A minibinder for an FkbM family methyltransferase

The binder covers a largely helical patch on an FkbM family methyltransferase from an unclassified Mesorhizobium. Aromatic and aliphatic side chains make up the middle of this surface, with charged groups around its edges. All structures and outcomes described here come from a structural model and remain unverified by experiment.

Target sequence: MSDPYQATTRDGTRIFVSPNDYLGRMIILFGEHERHNLSTLMRLMTPNGVFWDIGANYGVFSLSLARKFPLSNCVAVEPQPILADLVAKSAGINSITNISIVRAALSDKSGDLELTIPLGSFARASLTELAGGNKVMVPVRTLDDMLRDYPPPTLLKLDVEGVEENVIRGGERVFRTAGPDVLIEVNEARYQPLGELPAVKLLKKHGYNFWRADHRENIPLDLERRLGTHSHDVVAMKSK

Starting binder sequence: MFDIDEIEDFLDFAHRKGLEELDEFLNNLLIAGGFKKVLEEFLQKEFEEFVKENPEIYEEWKRER

In silico complex, binder last:
């Protein structure tokens, strides 16, 4: 058994994953992860678009979009060195050249920070201390810092497990000037209405409206609604 | 009985809840399939048994769908 293992997604993209990781196993077994989110991103992306994949993990979204849209620019942001290396290997085996890999975490300030990786789950890594996890030091940047090195985004996926508000705070200029469409995972809505979640409030301040993610169309989102314990993926778009 | 999207959604829910039995279930599927996509019939049988063995979290998932 190989580690990393070369899996093939349902759309034919070859992706290196770890069979000792939850998401790696799901990709091996099912050939996909978050299929509806990939469909939503494919619908929102344009042939010459700029996709910033924040929390890229194995790069499922970045690699698939870069392959589908060869004139686009994809920027995969992944702080974990092991995962970032796998994205690079996967890009190479697919001959994908329109992807950049940013080996950093994002927050509201630049710096260095210890990232804790829960045992058996690369996808649940965090900037906060978790008991029993492996630890790695990673550089930290802001979304606004990335504008110095990369084209402004037209599409942004934000999946950084509980620190979305800090990333958004570090992107004041990105959201004000570039105004990308955003696919964001929201959690914990069962405890308060969607409209009271800090990430939602910050994007609303930048003039964003909100829709439920759907692979065919955006469904209007009721900001007074509470969600269960399931994560909920939201499309945020700025008024034109 | 379960479509693939339902299976994936429940497995993700179980993962977020930290169900320890999930690791063994996924590893057994990988071993049985030789690290390849498993046949749908086999997945259905194994998943039905996994649900029967973990009824409390399955009922929680159904309530919160």
């Amino acid at each position: 058994m190989s580690d990393p293992y070369q899996a093939t997604t349902r759309d034919g993209t070859r992706i290196f994953v770890s069979p000792n990781d939850y998401l790696g196993r799901m990709i091996i077994l099912f050939g996909e992860h978050e299929r509806h989110n990939l469909s939503t991103l494919m619908r929102l992306m344009t042939p010459n678009g700029v996709f910033w994949d924040i929390g890229a993990n194995y790069g499922v979204f970045s690699l698939s979009l870069a392959r589908k849209f060869p004139l686009s620019n994809c920027v995969a942001v992944e702080p974990q060195p092991i995962l970032a290396d796998l994205v690079a290997k996967s890009a190479g085996i697919n001959s994908i050249t329109n992807i950049s890999i940013v080996r950093a975490a994002l927050s509201d300030k630049s710096g260095d920070l210890e990232l804790t990786i829960p045992l058996g789950s690369f996808a649940r890594a965090s900037l906060t201390e978790l008991a029993g996890g492996n630890k790695v030091m990673v550089p930290v940047r802001t979304l606004d810092d990335m504008l110095r090195d990369y084209p402004p985004p037209t599409l942004l996926k934000l999946d950084v497990e509980g620190v979305e508000e800090n990333v958004i705070r570090g992107g004041e200029r990105v959201f004000r000037t570039a105004g990308p469409d955003v696919l964001i995972e929201v959690n914990e809505a069962r405890y308060q209405p969607l409209g009271e979640l800090p990430a939602v409030k910050l994007l609303k301040k930048h003039g964003y409206n909100f829709w439920r993610a759907d692979h065919r169309e955006n469904i209007p989102l009721d900001l007074e609604r509470r969600l269960g314990t399931h994560s909920h993926d939201v499309v945020a778009m700025k008024s034109k | 009985m379960f479509d693939i999207d339902e299976i994936e959604d429940f497995l993700d829910f179980a993962h977020r809840k930290g169900l320890e039995e999930l690791d063994e279930f996924l590893n057994n599927l990988l071993i049985a399939g030789g690290f390849k996509k498993v046949l749908e019939e086999f997945l259905q049988k194994e998943f039905e048994e996994f649900v029967k063995e973990n009824p409390e979290i399955y009922e929680e998932w159904k309530r919160e769908r």

The binder has 65 residues in four helices. Its first two helices lie against the target's Tyr22, Met26, Leu29 and Phe30, near the charged Arg25, Glu32 and Arg35. The loop that follows reaches target Tyr5, and the last helix meets target Thr229 and His230. Each candidate carries substitutions in the binder and is compared with the running best, which is initially the starting design.

Were the binder to take on Asp23 to Pro, the predicted result would be a large loss of binding. Asp23, in the second helix, forms a salt bridge with target Arg25, whereas the proline candidate cannot be placed reliably on the target at all. Proline lacks a backbone amide hydrogen and may distort this helix, so the result need not reflect the missing charge.

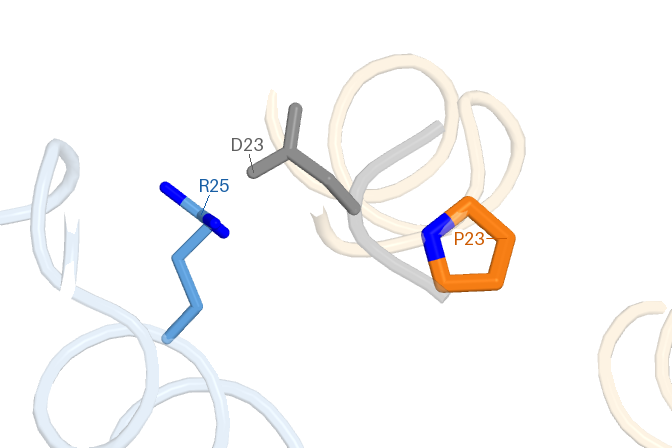
Binder Asp23 to Pro is shown near target Arg25, with the old side chain gray, the new one orange and target residues blue. These views use one predicted model apiece and draw its polar contacts as dashes; the text goes by what most predictions agree on, which may be fewer bonds.

Judged against the running best, a variant with Arg16 to Thr, Lys36 to Phe and Glu64 to Tyr has a modelled hold that is neither firmer nor looser. Position 16 gives up only glancing contacts. In the loop, Phe36 settles against target Arg10, Phe30 and Gly31, where lysine merely brushed Ile28 and Leu29. Tyr64 meets target Tyr191 and bonds to Thr229 through its backbone instead of its side chain. Binder Phe35, however, loses its backbone hydrogen bond to target Tyr5. Gains and losses may cancel, and nothing is kept.

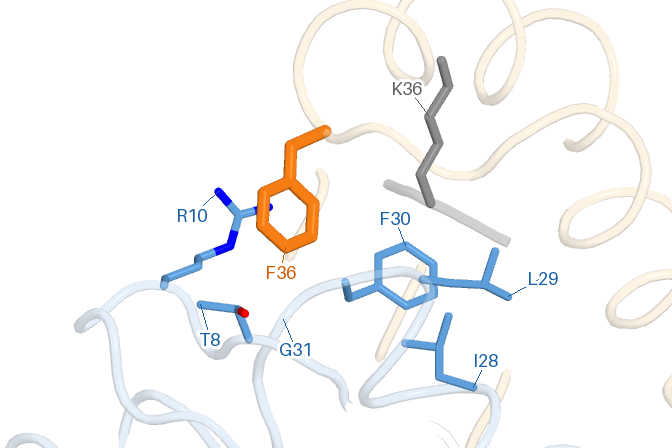
Lys36 to Phe is shown with target Arg10, Phe30 and Gly31, the old binder laid onto the new pose.

Predicted binding after Asp23 to Glu and Leu43 to Ile is worse than that of the running best. Glutamate preserves the negative charge but only grazes target Arg25, so the salt bridge disappears. Ile43, in the third helix, rests on target Phe30 as leucine did. Either change could be responsible, and both are discarded.

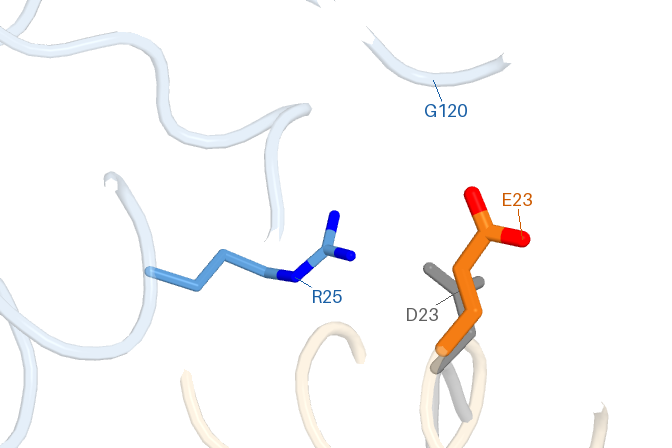
Asp23 to Glu is shown with target Arg25 and Gly120.

With Glu8 to Gln, the expected result is an improvement in binding. Glu8, in the first helix, lies against target Met26, Phe30 and Glu32, bringing like charges close together. Glutamine preserves that packing and hydrogen bonds to Glu32, while binder Asp12 gains a hydrogen bond to target Tyr22. Replacing a repelling carboxylate with a neutral amide of similar size probably explains the gain. This candidate becomes the running best.

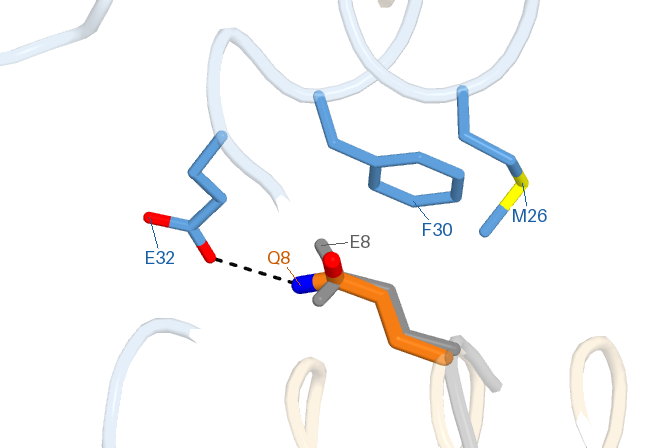
Glu8 to Gln is shown with target Met26, Phe30 and Glu32.

Set against the running best, the variant with His15 to Arg and Leu43 to Arg has a looser predicted hold. Arg15 lies on target Tyr22 as histidine did, and Arg43 stays on target Phe30 while adding a hydrogen bond to the backbone of Leu29. Meanwhile binder Gln8 shifts its bond to the backbone of target Glu32, and Phe35 loses its bond to target Tyr5. A charge beside the nonpolar patch may be costly, but neither arginine is tested alone, and neither is kept.

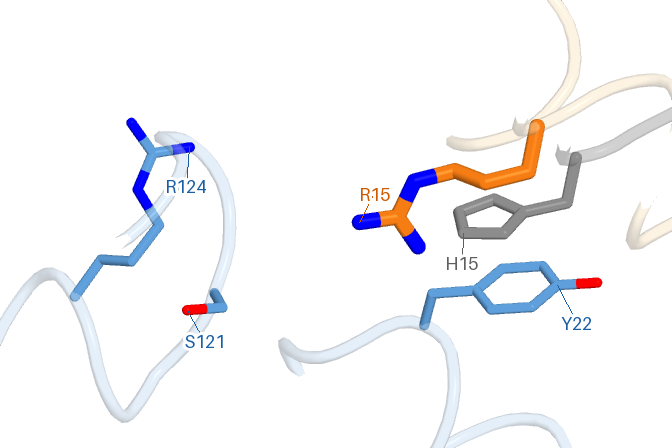
His15 to Arg is shown with target Tyr22, Ser121 and Arg124.

Binding after Leu11 to Ile and Arg16 to Val is computed to be worse than that of the running best. Leu11 sits on target Met26 and Phe30, its backbone hydrogen bonded to Tyr22. Isoleucine touches all of these but loses the bond, as does the backbone of neighboring Asp12. Val16 drops arginine's faint contacts around target His230. Both new residues branch close to the backbone, which suits helices poorly and may unsettle this one. The running best stands.

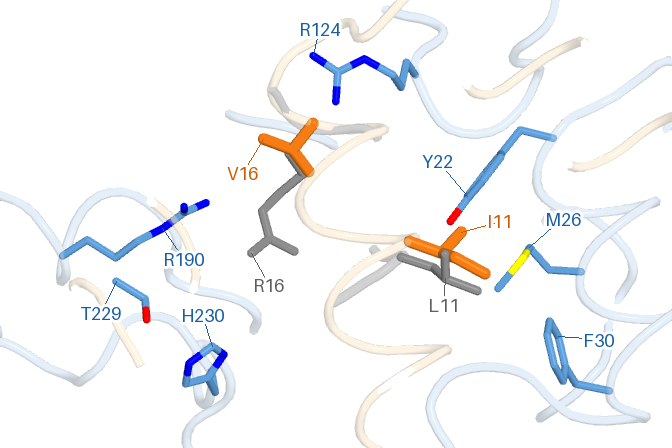
Leu11 to Ile and Arg16 to Val are shown with target Tyr22, Met26, Phe30 and His230.

Were the binder to take on Gln8 to Met and Phe35 to Ala, the prediction would be essentially no change in binding. Methionine covers the same target residues as glutamine without bonding to Glu32. Alanine still touches target Tyr5 but gives up the backbone bond to it and the contact with Met1. The pair is not adopted, though it suggests that a neutral, space-filling side chain at position 8 may matter more than the hydrogen bond.

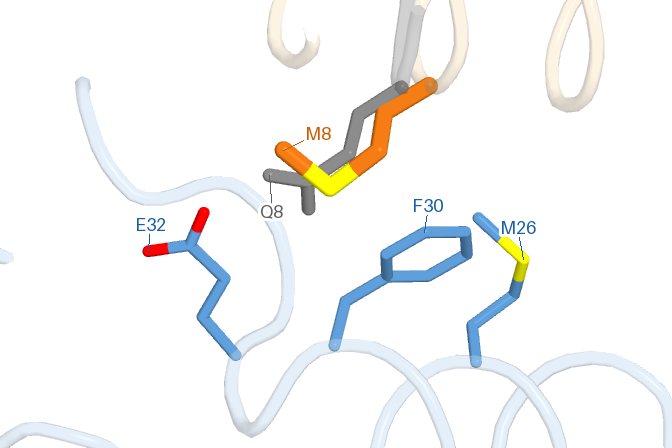
Gln8 to Met is shown with target Met26, Phe30 and Glu32.

Compared with the running best, a variant with Asp23 to Ile, Phe35 to Tyr and Val38 to Pro has a far firmer modelled hold. Ile23 scarcely reaches target Arg25, so the salt bridge is evidently dispensable here, and binder Leu26 now leans on that arginine. Tyr35 keeps the backbone bond to target Tyr5 and trades contact with Met1 for Pro19. Pro38 lies against target Leu29, replacing valine's backbone hydrogen bond to it. Proline may stiffen the loop in a useful shape, but the credit cannot be divided. All three substitutions enter the running best.

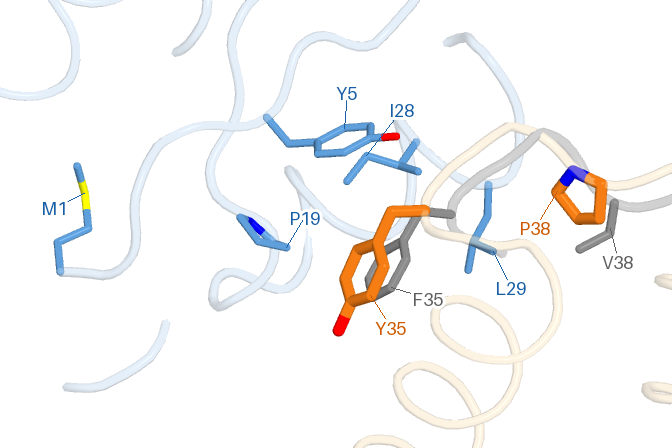
Phe35 to Tyr and Val38 to Pro are shown with target Tyr5, Pro19 and Leu29.

Expected binding after Lys36 to Tyr and Pro38 to Thr is far worse than that of the running best. Lys36 only skirts target Tyr5 and Ile28, and Pro38 rests on Leu29. With both replaced, the model finds no dependable arrangement of the complex. Since an aromatic residue at position 36 was tolerated earlier, suspicion falls on the loss of proline, although the loop has changed since then. Both substitutions are dropped.

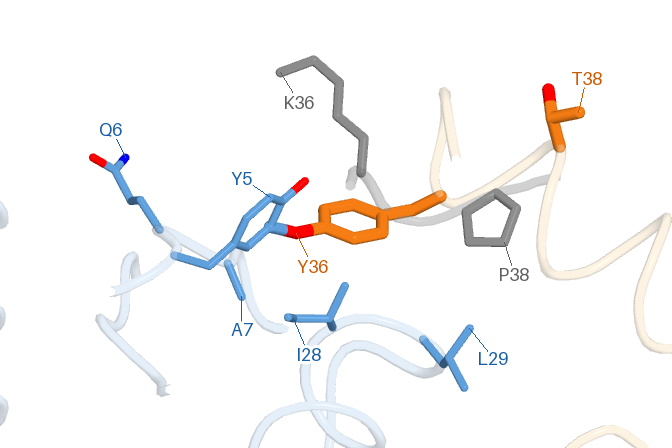
Lys36 to Tyr and Pro38 to Thr are shown with target Tyr5, Ile28 and Leu29.

If the binder takes on Leu11 to Phe, the computed result is a large loss of binding. Phenylalanine retains leucine's contacts with target Met26 and Phe30 and the backbone bond to Tyr22. Nearby, however, binder Gln8 lets go of target Glu32, and Leu26 leaves target Arg25. The ring is probably too bulky to fit without displacing its neighbors, so leucine stays.

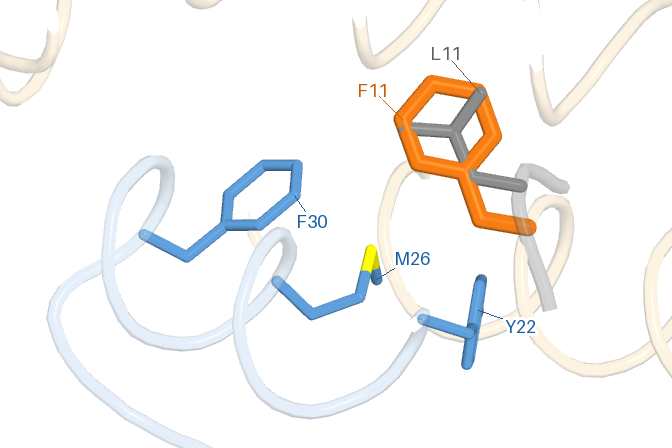
Leu11 to Phe is shown with target Tyr22, Met26 and Phe30.

Judged against the running best, the variant with Gly34 to Asp and Lys37 to Ile has a far looser predicted hold. Gly34 makes no lasting contact and Lys37 lies against target Phe30, but the substituted binder has no trustworthy placement. Glycine permits backbone angles that other residues resist, and the loop may need that freedom, though losing the lysine could matter too. Neither change is carried forward.

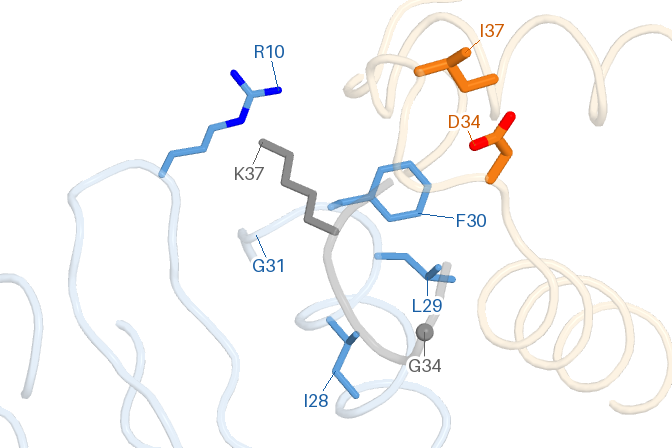
Gly34 to Asp and Lys37 to Ile are shown with target Arg10, Leu29 and Phe30, the variant laid onto the earlier design's pose.

Modelled binding after Gln8 to Gly and Asp12 to Glu is much worse than that of the running best. Glycine gives up the bond to target Glu32 and nearly all of glutamine's packing. Glu12 only brushes target Tyr22 and His33, where aspartate bonded to Tyr22 through side chain and backbone. Binder Leu11 also loses its bond to Tyr22. Glycine may both leave a gap and weaken the helix, while glutamate may be too long. The pair is set aside.

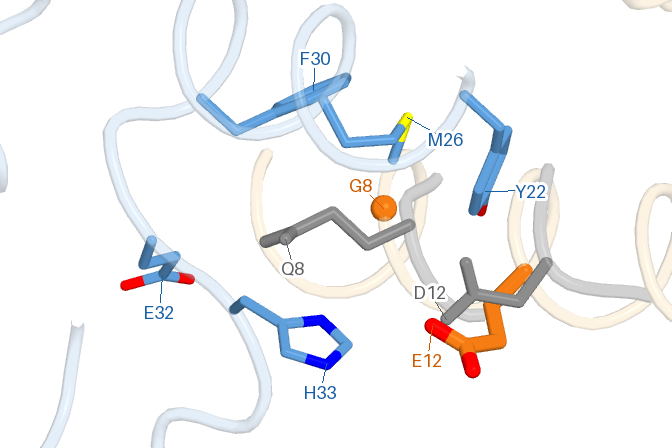
Gln8 to Gly and Asp12 to Glu are shown with target Tyr22, Met26, Phe30 and Glu32.

Were Arg16 changed to Glu, the expected result would be no real change in binding. Arginine has no stable partner in the running best, whereas glutamate forms a salt bridge with target Arg190. An ion pair at the edge of an interface competes with water, which may explain why it adds so little. Arg16 remains.

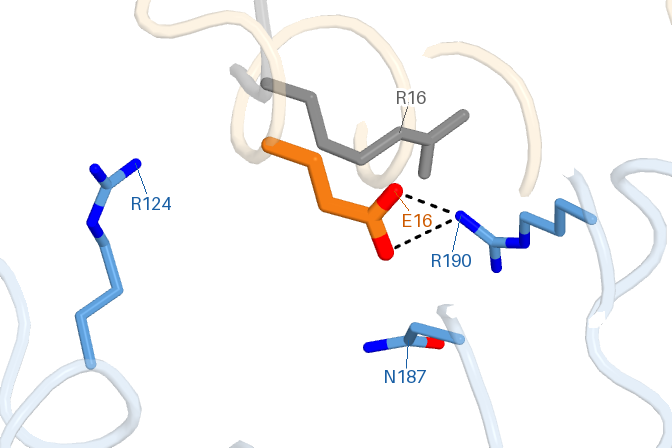
Arg16 to Glu is shown with target Arg124, Asn187 and Arg190.

Relative to the running best, the hold of a variant with Ile7 to Leu and Leu30 to Phe is predicted to be far looser. Ile7 presses on target Phe30, and Leu30 fits against target Arg25, Ile28 and Leu29. After the substitutions, the position of the binder is uncertain. Altered branching or added bulk could each spoil this central packing, and both original residues are retained.

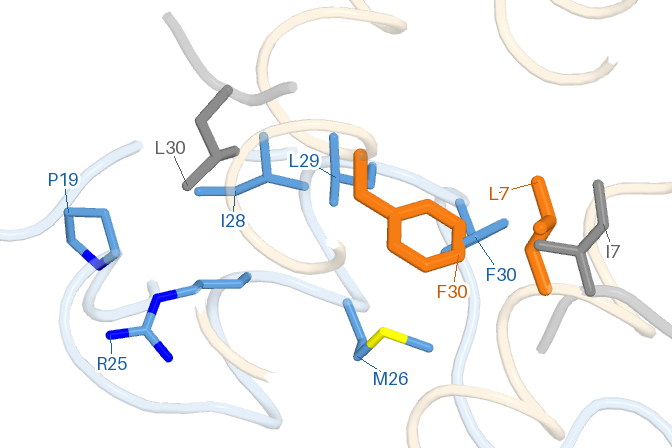
Ile7 to Leu and Leu30 to Phe are shown with target Arg25, Ile28, Leu29 and Phe30, the variant laid onto the earlier design's pose.

Computed binding after Asp5 to Glu and Leu39 to Pro is better than that of the running best. Asp5 pairs with target Arg35 but sits close to the like charge of Glu32. The longer glutamate keeps the salt bridge, lies along Arg35 and escapes that close approach. Position 39 has no steady contact as either residue, so any benefit from proline is presumably through loop shape. Although binder Tyr35 loses its backbone bond to target Tyr5, the pair is carried forward.

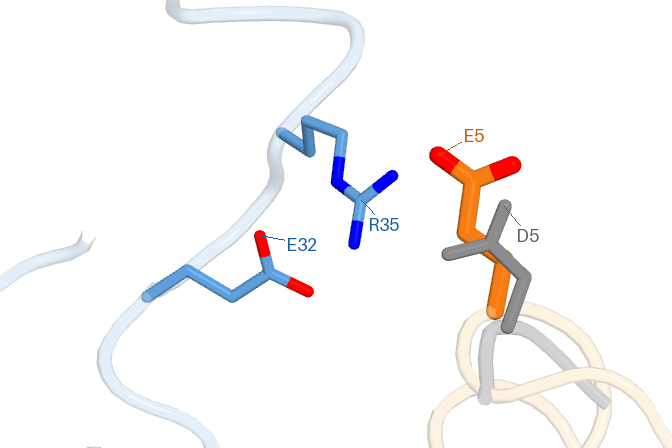
Asp5 to Glu is shown with target Glu32 and Arg35.

With Ile23 to Gln, the predicted result is a loss of binding. Like isoleucine, glutamine hardly touches target Arg25, and it also skims Gly120. Binder Tyr35 regains its bond to target Tyr5, but Leu26 and Asn27 both lose hold of Arg25. Isoleucine may therefore help indirectly, by supporting its neighbors, and it stays.

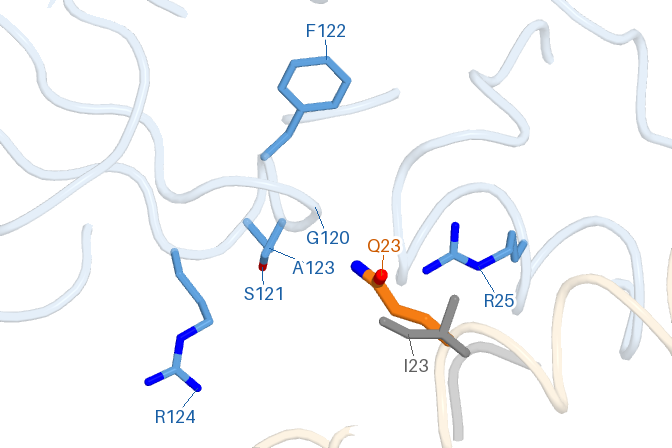
Ile23 to Gln is shown with target Arg25 and Gly120.

The best design overall carries Asp5 to Glu, Glu8 to Gln, Asp23 to Ile, Phe35 to Tyr, Val38 to Pro and Leu39 to Pro. Its interface is modelled with confidence, and it is predicted to bind far better than the starting design.

Final binder sequence: MFDIEEIQDFLDFAHRKGLEELIEFLNNLLIAGGYKKPPEEFLQKEFEEFVKENPEIYEEWKRER

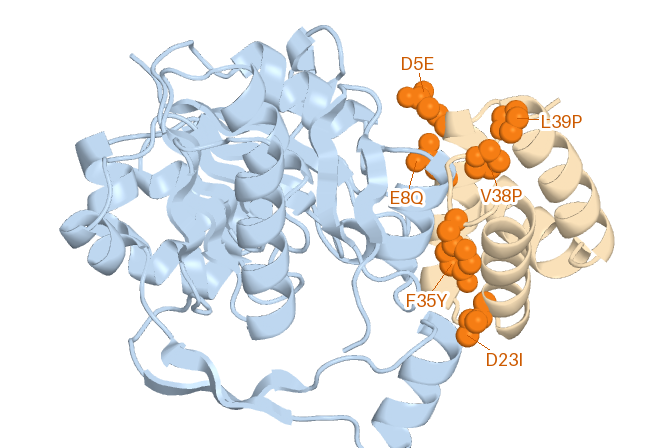
The final complex is shown with the target pale blue, the binder pale orange and the side chains that differ from the start as orange spheres.

Against this target, the predictions favor closely fitted aliphatic side chains over the patch formed by Tyr22, Met26, Leu29 and Phe30. Binder Ile4, Ile7, Leu11, Leu22, Leu26, Leu29, Leu30 and Leu43 supply them. Around this center, the preferred binder has a neutral, space-filling residue at position 8 beside target Glu32, glutamate at 5 for target Arg35, Asp12 bonded to target Tyr22, and Asn27 bonded to target Arg25. Isoleucine is preferred to glutamine at 23. The favored loop has Gly34, Tyr35, Pro38 and Pro39, although none is tested alone.

The predictions argue against a negative charge close to target Glu32, an aromatic ring at position 11 and proline at 23. Less certainly, because the changes came in pairs, they disfavor glycine at 8, added bulk at 30 and arginine at 15 or 43. New peripheral contacts from positions 16 and 64 bring no evident predicted gain, so central fit and the relief of charge repulsion appear to deserve attention first.